# Mutating a nanobody against a DUF5666 protein

A tryptophan is the lone aromatic residue in a site otherwise made of charged, polar and aliphatic side chains. The site spans strands and loops of our target, a DUF5666 domain-containing protein from a Gemmatimonadales bacterium.

Target sequence: MSKLLIGAGVLTGALHHGWADYDSDRAFTLEGTIRKVEYVNPHVLVQVRPAADTTRIWLAVLAPPSRMTRRGLPQDSVRVGQSATLYGYPHREHSDEMRTERITIGDRTTELR

Starting nanobody: EVQLVESGGGLVQAGESLRLSCAASGSFSDDDVVGWYRQPPGKQREGVAAIFEGDELSYAESVKGRFAISKANAKNTVYLQMNSLRPEDTAVYYCKVFRDWSMYWGQGTQVTVSS

A model of the two together, with the target as the first chain:
């Protein structure tokens, strides 16, 4: 019986979120409500509560703040309570974690890669 | 870091009840999300029930009306009362705490429901 090691959030905060850690062969779309936002380097992070499974929280890795702002998503445009659709790739090892290639808030879709 | 230990699993007949317990190594914080996931044989892990901030409860559709999640802050423990069990509830059940930006999981407890 394998134990999942999900308690590495401190290590995740120190680790680079390279695209290679995410499985680009398993692209998917996550629709849900933003629960928390951390608008900091090296990547903006959001927690998403999926509409299809409200018992879960996904950690979604977005772009660095400078890229987010440059592409029209400054800090106050990504807010707790917003509905969002995120397209991206699941982490190869960590459950309920994804890297986000594009995000839709309202009727605006922003490319983050 | 939060350590979690599940207990209360076992083999039961369809229609019976079980109560799962999850003991945490420390106190829950107000912003913690605590819950239960399960992994049925040969399937991916799925959410079962969770307690969000403000004591908001959430359940998977397949368990609504049959399962009840609760927590006892004084005992650092989360419970899952499982009534009217069905064979499709057979799974390894995992306790989870989402604290800050980290997920903490227990090692799981097996629940087997025979017809």
């Amino acid at each position: 019986m394998s134990k999942l090691l999900i308690g590495a959030g401190v290590l995740t905060g120190a680790l680079h979120h390279g695209w290679a850690d995410y499985d680009s062969d398993r692209a998917f779309t996550l629709e849900g409500t933003i629960r928390k936002v951390e608008y900091v380097n090296p990547h903006v992070l959001v927690q998403v509560r999926p509409a299809a499974d409200t018992t879960r929280i996904w950690l979604a890795v977005l772009a660095p703040p400078s890229r987010m702002t440059r592409r029209g998503l400054p800090q106050d445009s990504v807010r707790v309570g917003q509905s969002a659709t995120l397209y991206g790739y699941p982490h190869r090892e960590h459950s309920d974690e994804m890297r986000t290639e594009r995000i839709t808030i309202g009727d605006r879709t922003t490319e983050l890669r | 870091e939060v350590q979690l230990v599940e207990s209360g699993g076992g083999l039961v007949q369809a229609g019976e009840s079980l109560r799962l317990s999850c003991a945490a190594s420390g106190s829950f914080s107000d912003d913690d999300v605590v819950g239960w996931y399960r992994q049925p044989p040969g399937k991916q892990r799925e959410g079962v029930a969770a307690i969000f901030e403000g004591d908001e409860l959430s359940y998977a559709e397949s368990v609504k009306g049959r399962f009840a999640i609760s927590k006892a802050n004084a005992k650092n423990t989360v419970y899952l009362q499982m009534n009217s069990l069905r064979p499709e509830d057979t799974a390894v059940y995992y306790c989870k705490v989402f604290r800050d930006w980290s997920m903490y999981w227990g090692q799981g407890t097996q629940v087997t429901v025979s017809s």

Every structure and every change in binding here comes from computation, not measurement. Residues are numbered sequentially along each chain, without an antibody scheme. Each round mutates the baseline, the best design so far, which begins as the starting nanobody.

## Round 1: Asp100Gln

Problem: Is Asp100Gln, in CDR3, good or bad for binding?

Solution: Neither, by prediction, so the baseline stays. Aspartate and glutamine both hydrogen-bond to the target's Gln47 through their backbone, which may explain why this exchange matters little.

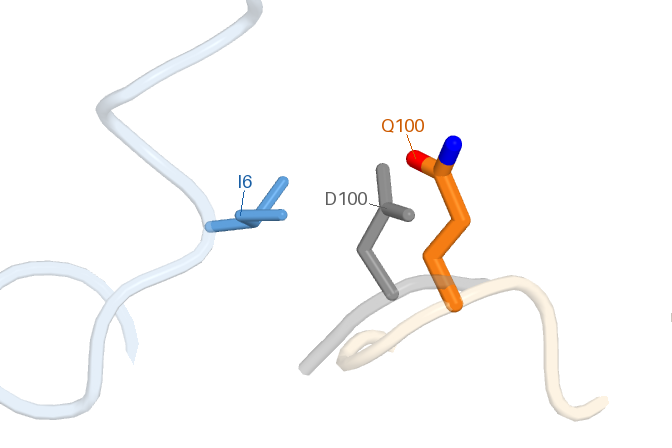
Asp100Gln is shown with the target's Ile6, with the old side chain gray, the new one orange and target residues blue. These views use one predicted model apiece and draw its polar contacts as dashes; the text goes by what most predictions agree on, which may be fewer bonds.

## Round 2: Trp101Phe

Problem: True or false: Trp101Phe, in CDR3, weakens binding.

Solution: False, predicted binding strengthens, and this becomes the baseline. Both rings lie against the target's Lys36, Val37, Glu38, Leu45, Val46, Gln47 and Leu59. The smaller ring may fit this partly hydrophobic strand surface more comfortably.

Elsewhere, the binder's Asp31 gains a salt bridge to the target's Lys36, and the binder's Lys96 a hydrogen bond to the backbone of the target's Ile57.

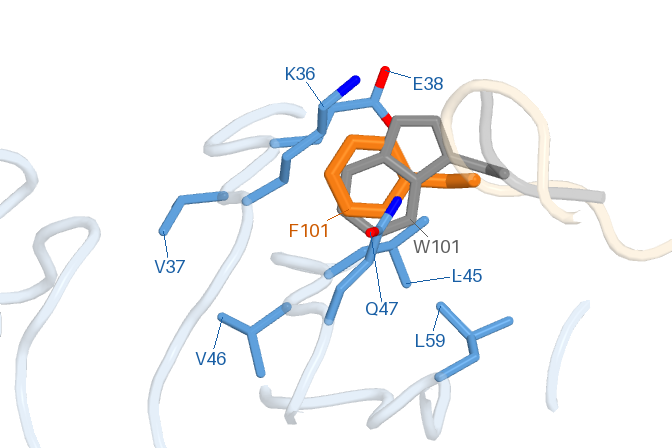
Trp101Phe is shown with the target's Lys36, Val37, Glu38, Leu45, Val46, Gln47 and Leu59.

## Round 3: Met103Lys

Problem: How would you describe the impact of Met103Lys, in CDR3?

Solution: Negative, the prediction says, and we drop it. Methionine rests against the target's Asp96 and Glu97. Lysine might seem a natural partner for these acids, yet it forms no salt bridge, only a hydrogen bond to the backbone of the target's Ser95. The salt bridge and hydrogen bond gained in round 2 also disappear. Packing seems more useful here than opposite charge.

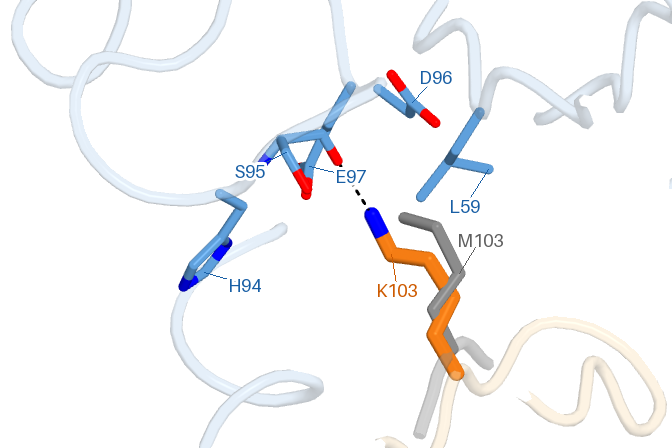
Met103Lys is shown with the target's Leu59, His94, Ser95, Asp96 and Glu97.

## Round 4: Tyr59Gly/Phe98Gly/Asp100Gly

Problem: How does Tyr59Gly/Phe98Gly/Asp100Gly compare with the baseline?

Solution: It is predicted to underperform and is set aside. Position 59 in CDR2 only grazes the target's Thr55 either way, and position 100 keeps its backbone bond. In CDR3, however, Phe98 covers the target's Gln47, Ile57 and Leu59, while glycine makes no lasting contact. That lost packing is a plausible cause, though this round cannot separate the mutations.

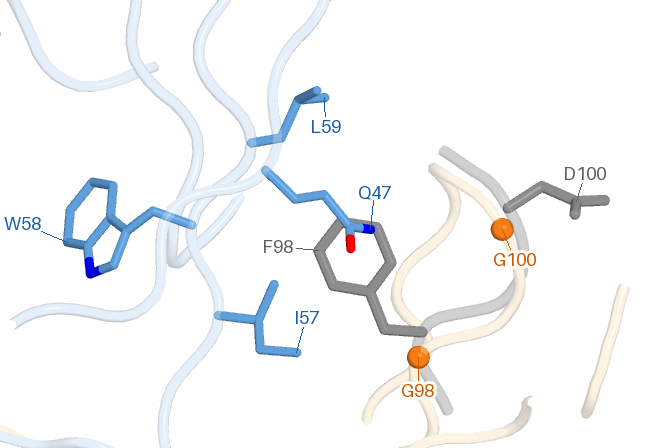
Phe98Gly and Asp100Gly are shown with the target's Gln47, Ile57, Trp58 and Leu59.

## Round 5: Glu56Val

Problem: Is Glu56Val, in CDR2, good or bad for binding?

Solution: Very bad, by prediction, and the baseline stands. Glutamate forms a salt bridge with the target's Arg49, which valine cannot do. The variant has no reliable modelled pose, so we can only infer that this charge pair helps anchor the nanobody.

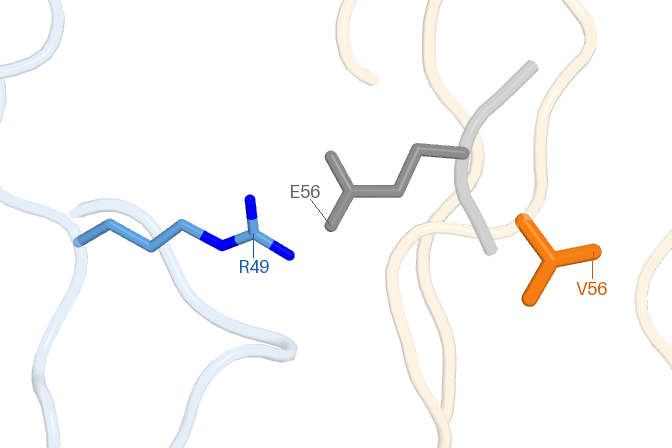
Glu56Val is shown with the target's Arg49, with the variant overlaid on the earlier design's pose.

## Round 6: Asp100Gly

Problem: True or false: Asp100Gly on its own weakens binding.

Solution: False, computed binding improves, and we carry it forward. The backbone bond to the target's Gln47 persists, while the binder's Phe52 gains contact with the target's Arg35 and the binder's Asp31 loses its backbone bond to that arginine. Since glutamine brought no benefit here, glycine may help by letting the loop bend more freely. The loss in round 4 now points toward the other two mutations.

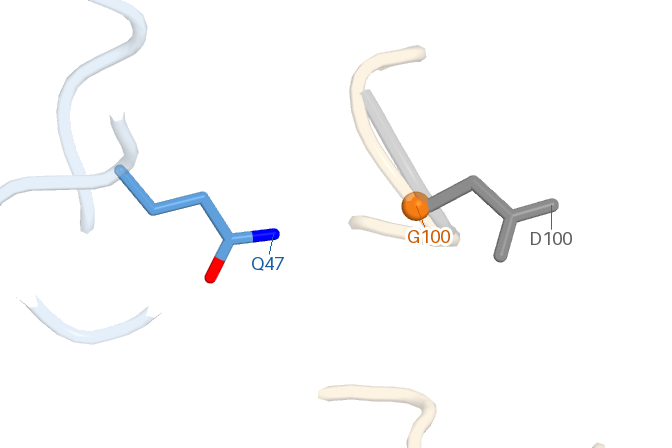
Asp100Gly is shown with the target's Gln47.

## Round 7: Asp30Ser

Problem: What impact would you expect from Asp30Ser, in CDR1?

Solution: Negligible, by prediction, and it is not kept. Neither side chain holds a stable contact with the target, so this charge appears dispensable.

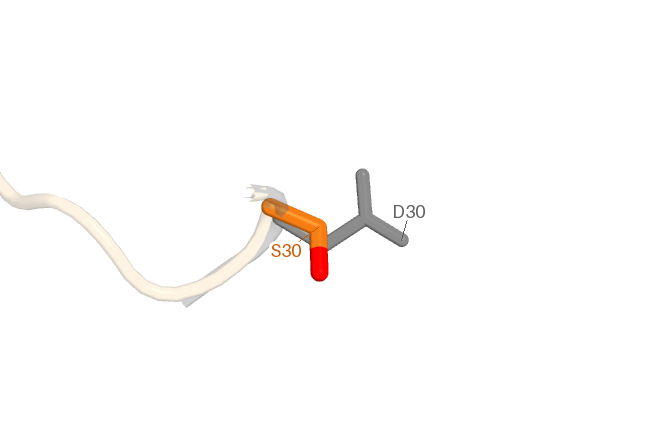
Asp30Ser is shown with no target residue near enough to draw.

## Round 8: Ser58Ile/Phe98Tyr/Phe101Ile

Problem: Evaluate Ser58Ile/Phe98Tyr/Phe101Ile against the baseline.

Solution: It is predicted to fall far short and is discarded. In CDR2, isoleucine still touches the target's Thr54 and Thr55 but lacks serine's hydrogen bonds to Thr54. Tyr98 gains a hydrogen bond to the backbone of the target's Ile57 but gives up packing against Gln47, Trp58 and Leu59. Ile101 keeps most of the ring's partners, losing the target's Val37.

The pose also shifts, and the binder's framework Tyr37 leaves the target's Asp96. No single mutation can be assigned the blame.

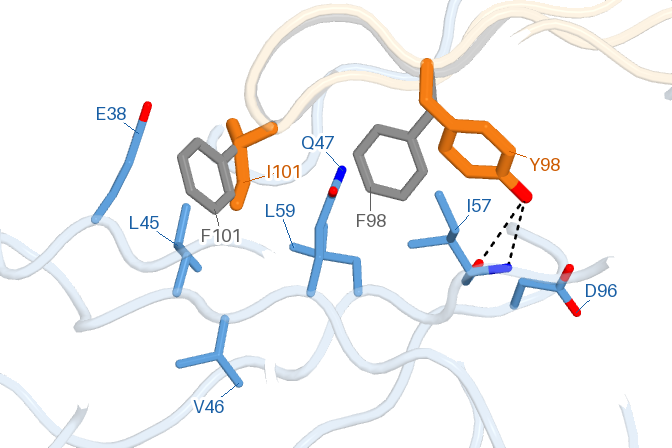
Phe101Ile and Phe98Tyr are shown with the target's Glu38, Leu45, Val46, Gln47, Ile57, Leu59 and Asp96, with the old binder overlaid on the new pose.

## Round 9: Phe52Leu

Problem: Is Phe52Leu, in CDR2, good or bad for binding?

Solution: Neither, as modelled, so the baseline keeps phenylalanine. Leucine retains contact with the target's Arg49 and Ile57 and loses Arg35. An aromatic ring seems unnecessary here.

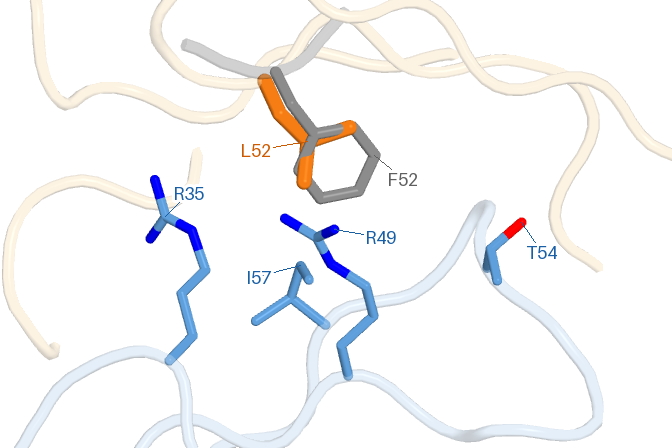
Phe52Leu is shown with the target's Arg35, Arg49, Thr54 and Ile57.

## Round 10: Asp30Ser/Phe52Leu/Ser102Lys

Problem: True or false: Asp30Ser/Phe52Leu/Ser102Lys weakens binding.

Solution: False, predicted binding barely shifts, and the baseline stays. Positions 30 and 102, in CDR1 and CDR3, have no lasting target contact before or after. Leu52 now touches only the target's Ile57, and the binder's Tyr37 trades the target's Asp96 for Thr55, apparently at little net cost.

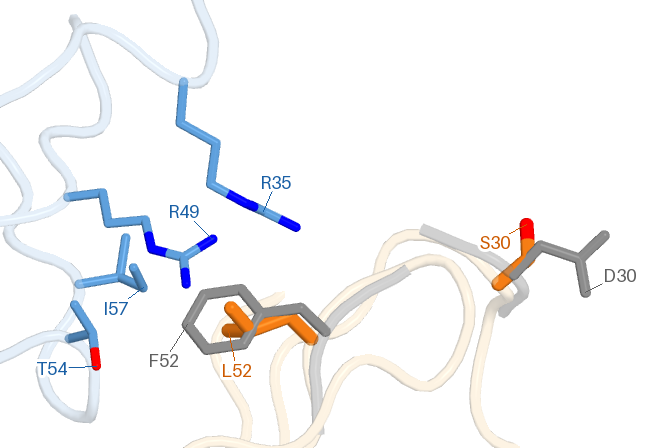
Phe52Leu and Asp30Ser are shown with the target's Arg35, Arg49, Thr54 and Ile57.

## Round 11: Val34Leu

Problem: How would you describe the impact of Val34Leu, in CDR1?

Solution: Most likely negligible, says the prediction, and we keep the baseline. Neither residue engages the target steadily. The binder's Asp31 regains its backbone bond to the target's Arg35 without evident benefit.

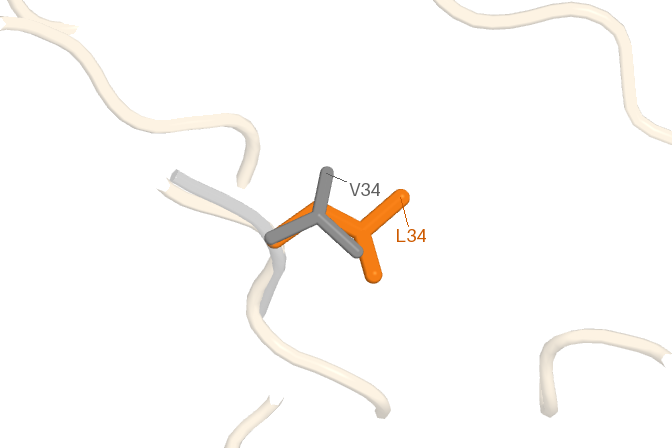
Val34Leu is shown with no target residue in drawing range.

## Round 12: Ser29Phe/Val34Leu/Phe52Leu

Problem: How does Ser29Phe/Val34Leu/Phe52Leu measure up against the baseline?

Solution: It is predicted to outperform it, and all three mutations go forward. The CDR1 positions 29 and 34 have no stable target contact before or after. Leu52 keeps only the target's Arg49, and the binder's Asp31 adds packing against the target's Lys36.

These contacts do not readily explain the gain. Val34Leu and Phe52Leu were each neutral alone, so Ser29Phe or the combination may reshape CDR1, but Ser29Phe is never tested by itself.

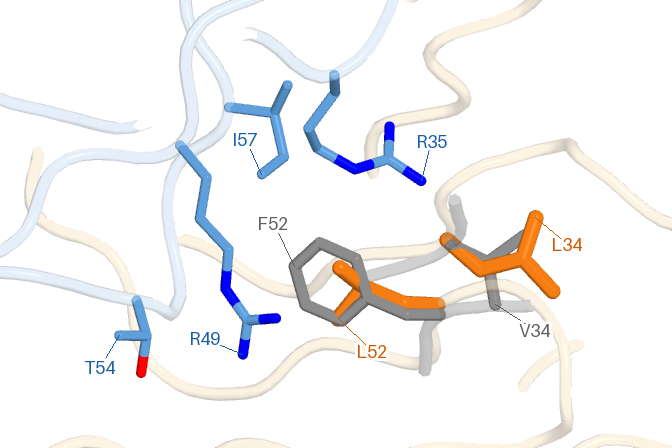
Phe52Leu and Val34Leu are shown with the target's Arg35, Arg49, Thr54 and Ile57.

## Round 13: Asp31Asn/Leu52Ala/Glu56Asp

Problem: Is Asp31Asn/Leu52Ala/Glu56Asp good or bad for binding?

Solution: Neither, by prediction, and it is not adopted. Asn31 in CDR1 loses the salt bridge to the target's Lys36 but still leans on it. Ala52 only brushes the target's Arg35 and Arg49. Asp56 preserves the salt bridge to Arg49, which suggests, alongside the valine result, that charge matters more than length there.

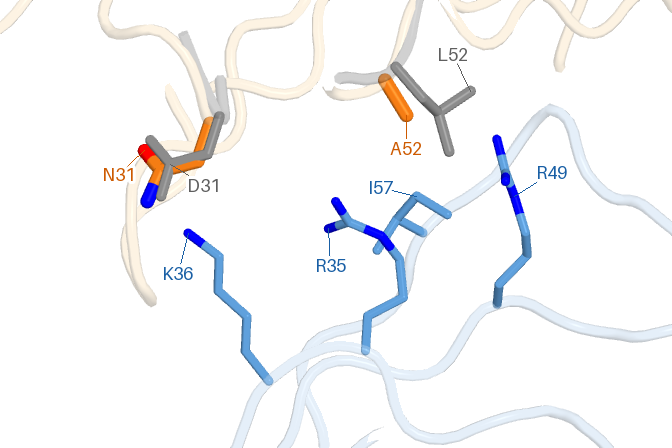
Leu52Ala and Asp31Asn are shown with the target's Arg35, Lys36, Arg49 and Ile57.

## Round 14: Glu53Val

Problem: True or false: Glu53Val, in CDR2, weakens binding.

Solution: False, computed binding hardly moves, and the baseline stays. The salt bridge to the target's Arg35 gives way to a faint touch, while the binder's Leu52 picks up the target's Ile57. The same substitution was very costly at position 56, so salt bridges seem to differ greatly in value.

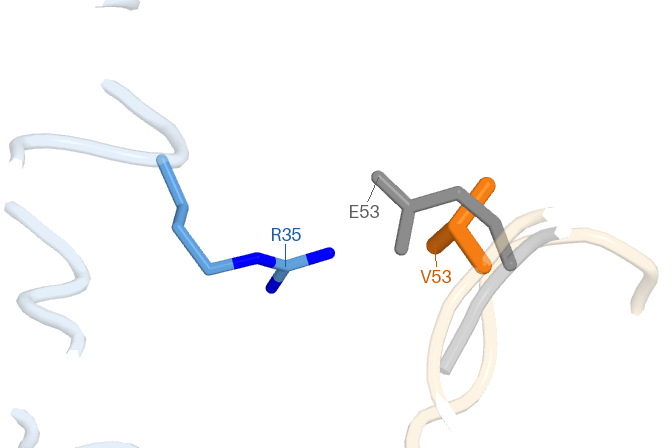
Glu53Val is shown with the target's Arg35.

## Round 15: Phe101Glu

Problem: What impact would you expect from Phe101Glu, in CDR3?

Solution: Strongly negative, by prediction, so phenylalanine stays. Its ring covers the strand patch that includes the target's Val37, Leu45, Val46 and Leu59, whereas the glutamate variant finds no dependable pose. A carboxylate is probably costly to bury there, especially near the target's Glu38.

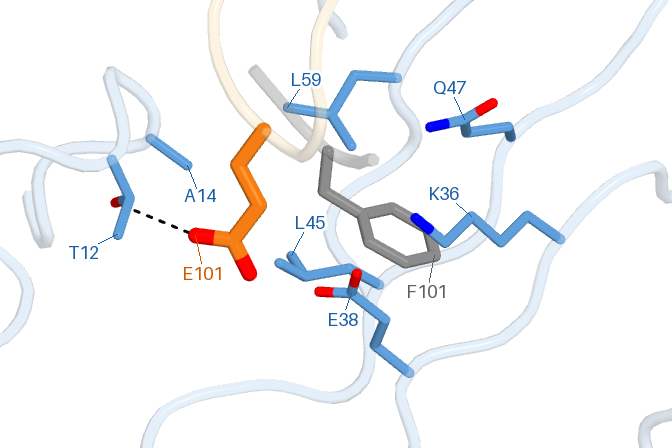
Phe101Glu is shown with the target's Thr12, Ala14, Lys36, Glu38, Leu45, Gln47 and Leu59.

## Round 16: Asp31Met

Problem: Evaluate Asp31Met, in CDR1, against the baseline.

Solution: It is predicted to underperform and is left out. Aspartate both packs against and pairs with the target's Lys36, while methionine makes no steady contact. The binder's Asp32 takes up salt bridges to the target's Arg35 and Lys36, but its Tyr37 and Leu52 lose the target's Asp96 and Arg49, respectively. With asparagine tolerated in round 13, a small polar residue may matter more than charge.

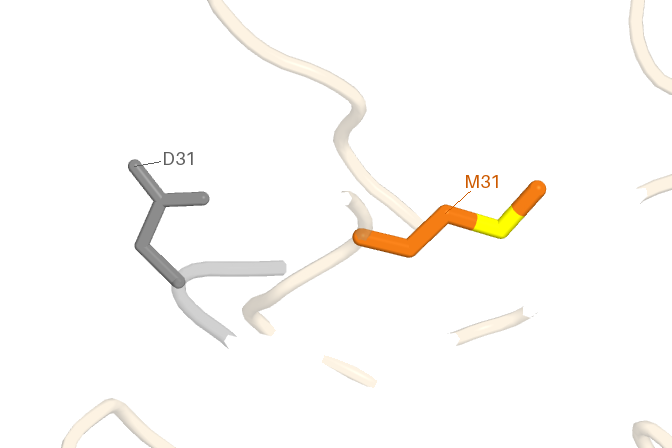
Asp31Met is shown with the old binder overlaid on the new pose and no target residue near enough to draw.

## The overall best design

The round 12 design, carrying Ser29Phe/Val34Leu/Phe52Leu/Asp100Gly/Trp101Phe, is predicted to bind far better than the start, with a confidently modelled interface.

Final nanobody: EVQLVESGGGLVQAGESLRLSCAASGSFFDDDVLGWYRQPPGKQREGVAAILEGDELSYAESVKGRFAISKANAKNTVYLQMNSLRPEDTAVYYCKVFRGFSMYWGQGTQVTVSS

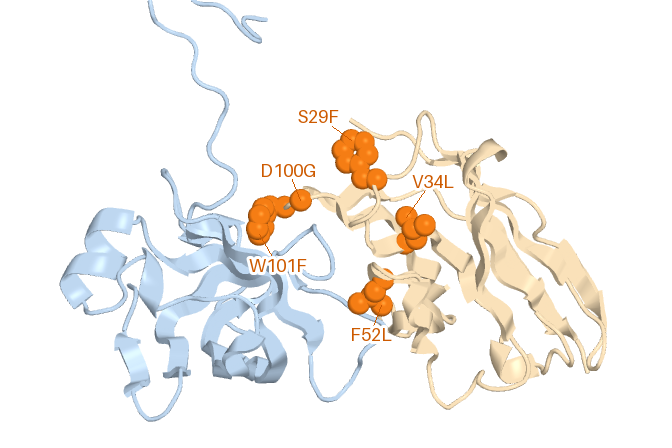
The whole final complex has the target in pale blue, the binder in pale orange and side chains that differ from the start as orange spheres.

## What this target wants

The predictions favor phenylalanine at binder position 101, over the target's strand patch around Leu45 and Leu59, and an acid at binder position 56, facing the target's Arg49. They also favor binder Gly100 for its backbone bond to the target's Gln47, binder Met103 against the target's Asp96 and Glu97, and a small polar residue at binder position 31 beside the target's Lys36.

The binder's Phe98 and Ser58 look worth keeping, as does Phe29 with Leu34 and Leu52, though that evidence comes from combined mutations. Binder positions 30, 52, 53 and 102 tolerate the changes tried. The predictions argue most strongly against glutamate at 101 and valine at 56, and also against lysine at 103 and methionine at 31.